# Nanobody mutants against ribosomal protein bL21

The starting design is a 112-residue nanobody with no reliably predicted position on its target, large ribosomal subunit protein bL21 from Candidatus Paceibacterota. Every structure and binding outcome here is computed, not measured.

Target: MSKTSSLFAVIQLAGKQFLVEEEMSLIVPRLSGKEGEKFVIPDVLLVKSDTVCSVGTPTVTGASVSALLAKQQKAKKIRVATYKAKSRHRRVLGHRQPESVITIEKISLSKQ

Starting design: EVQLVESGGGLVQAGGSLRLSCVASGIISDNTLLAWYRQPPGNERDWVATIFQEATFYADSVKGRFTVSRDNAKNTLYLQMNSLEPEDTATYYCWDQERQIWGQGTLVTVSS

Here is the predicted structure of the unmutated complex.
Amino acid sequence: MSKTSSLFAVIQLAGKQFLVEEEMSLIVPRLSGKEGEKFVIPDVLLVKSDTVCSVGTPTVTGASVSALLAKQQKAKKIRVATYKAKSRHRRVLGHRQPESVITIEKISLSKQ
Amino acid sequence: EVQLVESGGGLVQAGGSLRLSCVASGIISDNTLLAWYRQPPGNERDWVATIFQEATFYADSVKGRFTVSRDNAKNTLYLQMNSLEPEDTATYYCWDQERQIWGQGTLVTVSS
């Protein structure tokens, strides 16, 4: 019988939602901070573990996710934000956004 | 503005099955946390199931009996309920976390 125990969270970070687990790395829109800096993500929308299943409306009270800012990736300059009225077919050129790589360290639930 | 409309509720005998639908008036995507909740008569609203991206999560009381799914082409969230018991009697609501909106609810009554 396979182990059914897992610890997962859904977080809201940088305007997006992410499904994460401890020790996971992910790429997110650029965050402020220096590489190597640890920080806490307070906006946790769901936590699921072997003993707890909490879904926020909007967030799970007492939950937090700690993370490490592992790398800042700087893209090329962003496109000039203009439309040419004669061309409705915009090229999607401005999506070379700066990015951050983060590593999830701990998913925490505090006592109620 | 997006609205959610549940349907498929009704009276069913214990051991029976029902399939609930929740139709969104706007686009739903894999990046949206969608959930089912239920409110038994005289009680608070309880979490039932969640779908986010490819992952599904269930309350222990329904695991193995209920299945949440979605059809993004139809902007529809589903809840397949099997092996229903009288304790499953409740008004069932869908929830869109990103927009923080609830549906109007659909009543499920399970008789013994």

Numbering runs sequentially along each chain, without an antibody scheme. Mutations are always in the binder, and each mutant is built on and compared with the incumbent, the best design so far.

## Threonine 32 to valine, leucine 33 to serine

Neither CDR1 residue has a dependable contact beforehand. With both mutations in place, predicted binding falls. The pose stays unresolved, and the two effects cannot be separated.

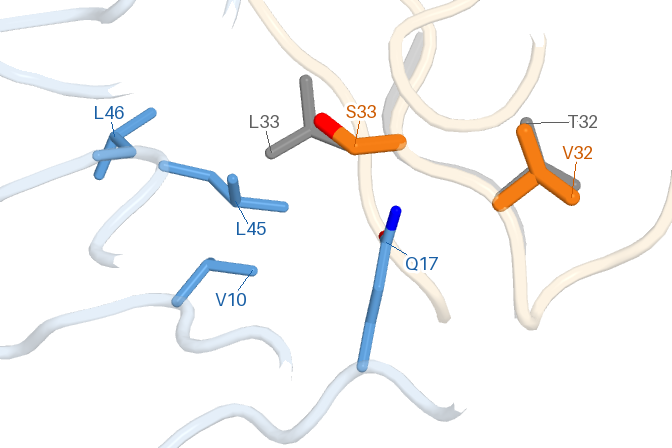
Val32 and Ser33 with target Val10, Gln17, Leu45 and Leu46; close-ups show old side chains gray, new ones orange and target residues blue. Only one of the repeated predictions is pictured each time, with dashes for its possible hydrogen bonds; the discussion ignores those that don't recur across predictions.

## Glutamine 100 to glutamate

Gln100, in CDR3, has no established partner. The glutamate form is predicted to grip the target less tightly. It adds a negative charge, but without a trustworthy pose the cause is unclear.

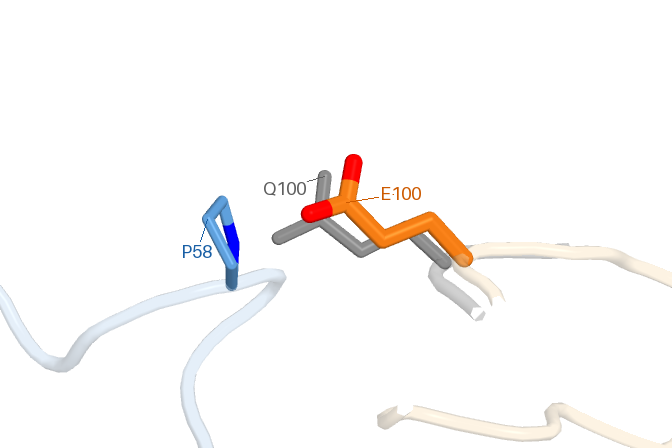
Glutamine 100 to glutamate, with target Pro58.

## Phenylalanine 52 to arginine

Phe52 lies in CDR2, its contacts undetermined. The arginine mutant is expected to bind worse. It remains unplaced, though exchanging an aromatic ring for a charge may sacrifice useful nonpolar surface.

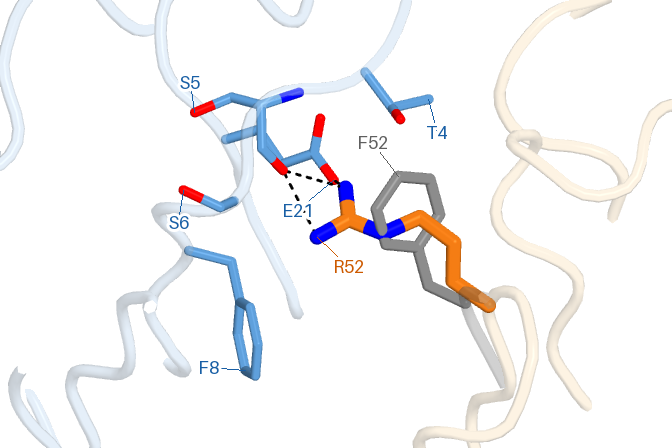
Phenylalanine 52 to arginine, with target Ser6, Phe8 and Glu21, the old binder overlaid on the new pose.

## Threonine 50 to aspartate

Thr50, also in CDR2, has no assignable contact. Against the incumbent, the aspartate mutant is predicted to bind more weakly. No dependable interface emerges to explain why.

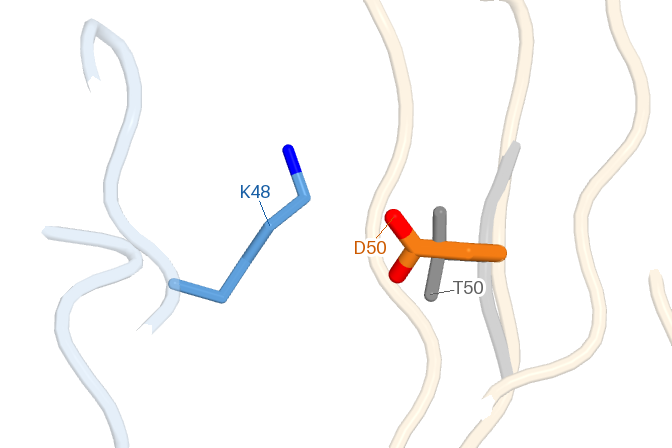
Threonine 50 to aspartate, with target Lys48, the old binder overlaid on the new pose.

## Threonine 50 to glycine, phenylalanine 57 to tyrosine

Both CDR2 residues lack known partners. The computed outcome is negative for binding, and the pose is still uncertain. Both replacements of Thr50 remove a branched side chain that might support the loop, but Tyr57 could equally be responsible here.

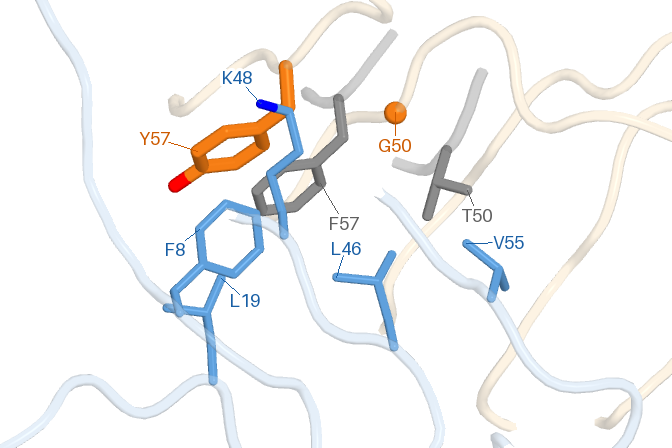
Gly50 and Tyr57 with target Phe8, Leu19, Leu46, Lys48 and Val55.

## Phenylalanine 52 to glutamine

The contacts of Phe52 are still unknown. With glutamine there, the modelled binder ends up binding worse, again without a settled position. Charged and neutral polar replacements both lose, suggesting a preference for the hydrophobic ring.

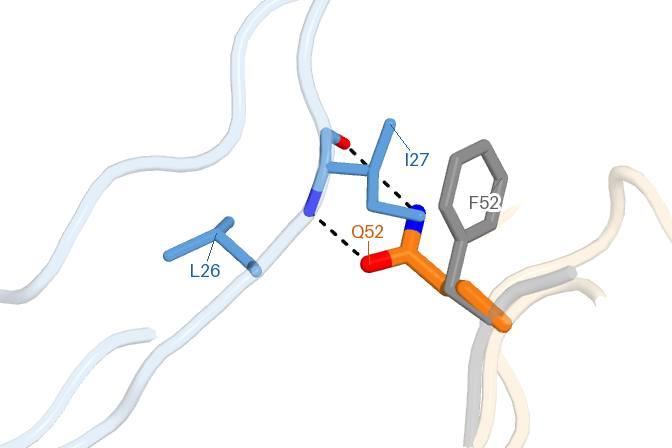
Phenylalanine 52 to glutamine, with target Leu26 and Ile27, the old binder overlaid on the new pose.

## Glutamine 97 to asparagine

Gln97, in CDR3, has no defined contact. With asparagine in place, predicted binding rises, and this mutant becomes the incumbent. A credible pose appears, with Asn97 resting against target Pro58 and hydrogen bonding to its backbone. Being one methylene shorter probably puts the amide at a suitable distance from this target loop.

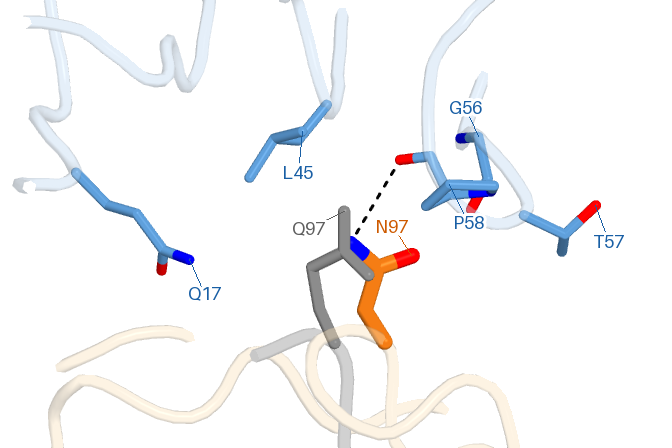
Glutamine 97 to asparagine, with target Gly56, Thr57 and Pro58.

## Leucine 33 to isoleucine

Leu33 now sits against Val10 and Leu45 on the target's strands. The isoleucine form is predicted to grip far less tightly, and the pose is lost. Isoleucine is similarly hydrophobic but branches nearer the backbone, a shape that may fit poorly with this incumbent's surrounding residues.

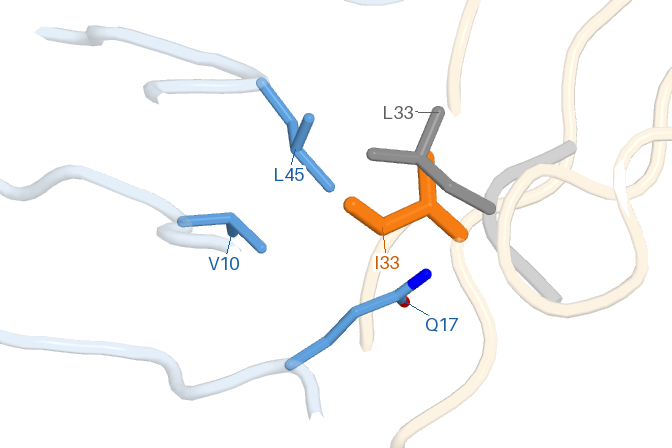
Leucine 33 to isoleucine, with target Val10, Gln17 and Leu45.

## Asparagine 31 to proline, glutamine-derived asparagine 97 to arginine

Asn31 grazes target Gln17, while Asn97 holds target Pro58 through packing and a backbone hydrogen bond. The double mutant is expected to bind far worse and has no reliable placement. Arginine may be too long to reproduce that bond, or proline may distort CDR1; neither is isolated.

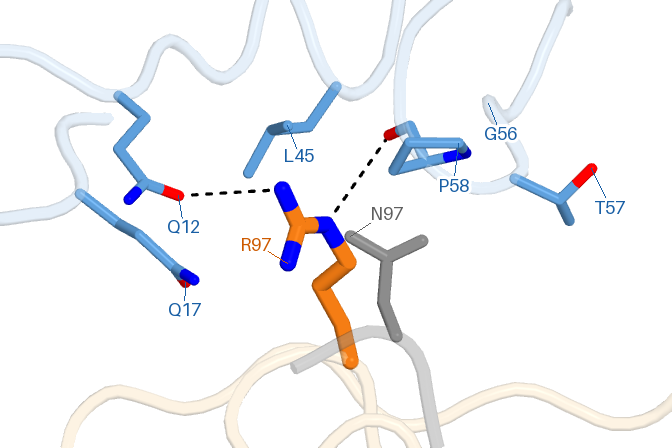
Asparagine 97 to arginine, with target Gln17, Leu45, Gly56, Thr57 and Pro58.

## Glutamate 98 to glutamine

Glu98, in CDR3, makes no lasting contact. Against the incumbent, the glutamine mutant is predicted to bind tighter, and it takes over. Gln98 only brushes target Gln17, so removing a charge beside the interface may matter more than the contact itself.

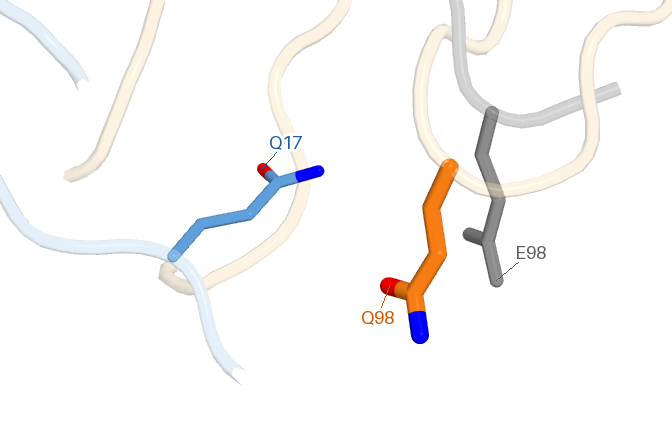
Glutamate 98 to glutamine, with target Gln17.

## Asparagine 31 to aspartate, threonine 32 to valine

Both residues lightly touch target Gln17. The computed outcome is positive for binding, and both mutations carry forward. Asp31 and Val32 touch Gln17 just as lightly, so the contacts neither explain the gain nor single out one mutation.

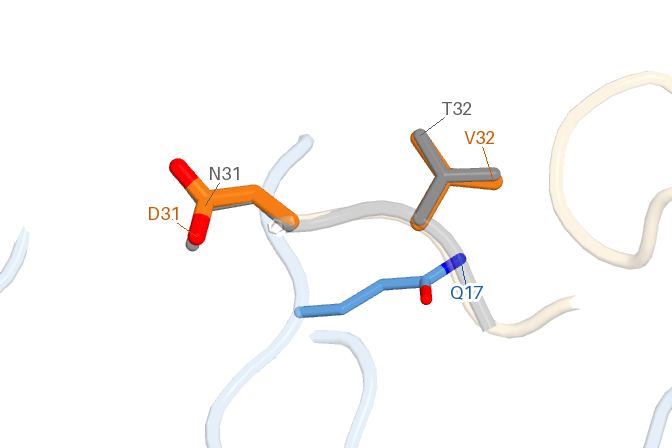
Asp31 and Val32 with target Gln17.

## Alanine 55 to methionine

Ala55, in CDR2, just reaches target Leu19. With methionine, the modelled binder ends up binding about as well as before, and the incumbent stays. Met55 lies against target Phe8 and Leu19, a reasonable hydrophobic match, but the extra contact alone brings no clear benefit.

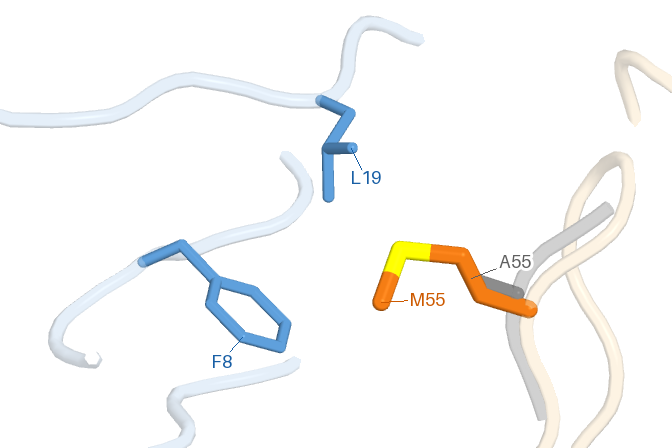
Alanine 55 to methionine, with target Phe8 and Leu19.

## Leucine 33 to isoleucine, alanine 55 to methionine

Leu33 contacts target Val10 and Leu45, and its backbone hydrogen bonds to target Gln17; Ala55 skims target Leu19. With both mutations in place, predicted binding rises, giving a new incumbent.

Ile33 keeps leucine's contacts, Met55 meets target Phe8 and Leu19, and binder Val32 now presses against Gln17. Methionine alone is neutral, and isoleucine loses badly in an earlier background lacking Asp31, Val32, Met55 and Gln98. Isoleucine's fit therefore seems to depend on the rest of the binder.

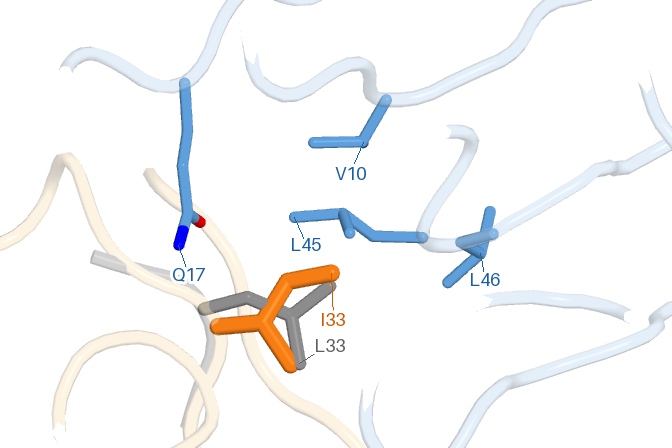
Leucine 33 to isoleucine, with target Val10, Gln17, Leu45 and Leu46.

## Phenylalanine 57 to leucine

Phe57 spans target Phe8, Leu46, Lys48 and Cys53. The leucine form is predicted to grip more tightly and becomes the incumbent. Leu57 retains only Leu46 and Lys48, but binder Ile33 and Met55 now reach Leu46 too. The smaller side chain plausibly lets them close around it.

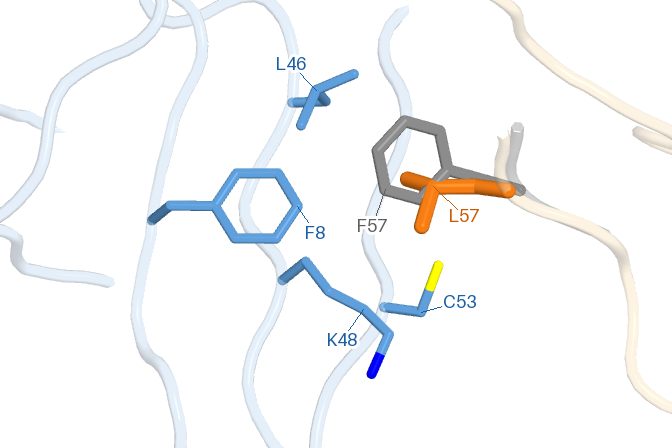
Phenylalanine 57 to leucine, with target Phe8, Leu46, Lys48 and Cys53.

## Isoleucine 33 to alanine

Ile33 nestles among target Val10, Leu45 and Leu46, its backbone bonded to target Gln17. The alanine mutant is expected to bind far worse, and its pose becomes uncertain. A methyl group is probably too small to fill this hydrophobic patch.

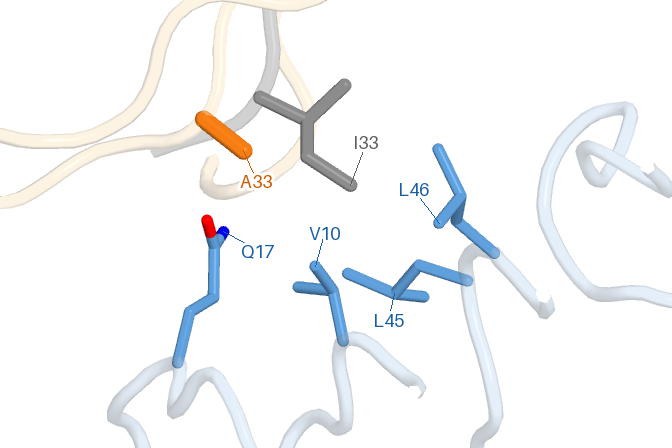
Isoleucine 33 to alanine, with target Val10, Gln17, Leu45 and Leu46.

## Isoleucine 33 to histidine, asparagine 97 to threonine

Ile33 occupies the same patch, while Asn97 lies against target Pro58 and hydrogen bonds to the backbone at target Gly56 and Pro58. Against the incumbent, this mutant is predicted to bind far more weakly, with no dependable pose. Histidine brings polarity into a nonpolar site and threonine lacks the amide; either could account for the loss.

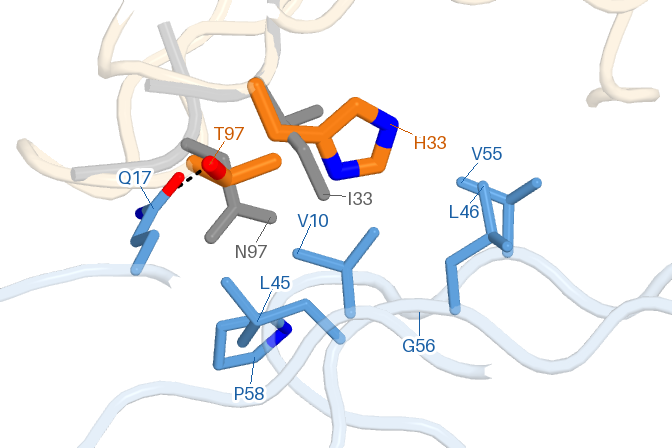
His33 and Thr97 with target Val10, Leu45, Leu46, Gly56 and Pro58.

## The final design and what the target favors

The best design overall is the phenylalanine 57 to leucine mutant, which also carries Asp31, Val32, Ile33, Met55, Asn97 and Gln98. It has a confidently modelled interface and is predicted to bind far better than the start.

Final design: EVQLVESGGGLVQAGGSLRLSCVASGIISDDVILAWYRQPPGNERDWVATIFQEMTLYADSVKGRFTVSRDNAKNTLYLQMNSLEPEDTATYYCWDNQRQIWGQGTLVTVSS

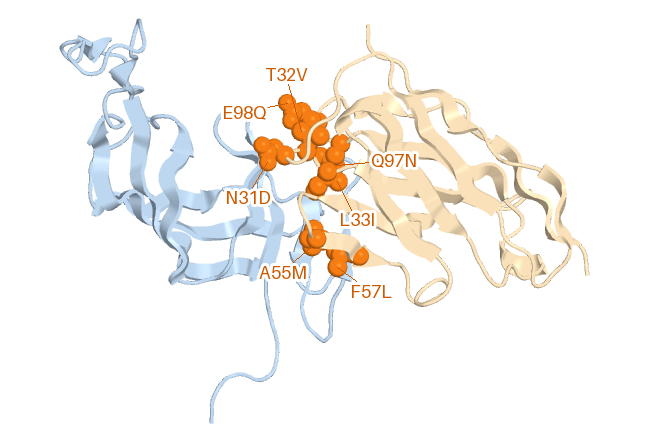
The whole final complex, target pale blue and binder pale orange, with side chains that differ from the start as orange spheres.

The predictions favor hydrophobic coverage of the target's strands. Binder position 33 suits a substantial aliphatic side chain against Val10, Leu45 and Leu46, with the choice of leucine or isoleucine depending on context. Binder Phe52 covers target Val10, Gln17, Phe18 and Leu19, while binder Met55 and Leu57 share target Leu46. Binder Val32 meets target Gln17, and framework Trp47 contacts target Cys53 and Val55.

At the target's Gly56 to Pro58 loop, the models favor a short amide, binder Asn97, bonding to the backbone. Binder Tyr37, Trp95, Gln100 and Trp102 pack around target Thr57 and Pro58, and neutral glutamine is preferred to glutamate at binder positions 98 and 100.

The predictions argue against shrinking position 33, putting polar residues at 52, or placing aspartate at 50. Polar residues at 33 and replacements for Asn97 also look risky, although they appear only in double mutants.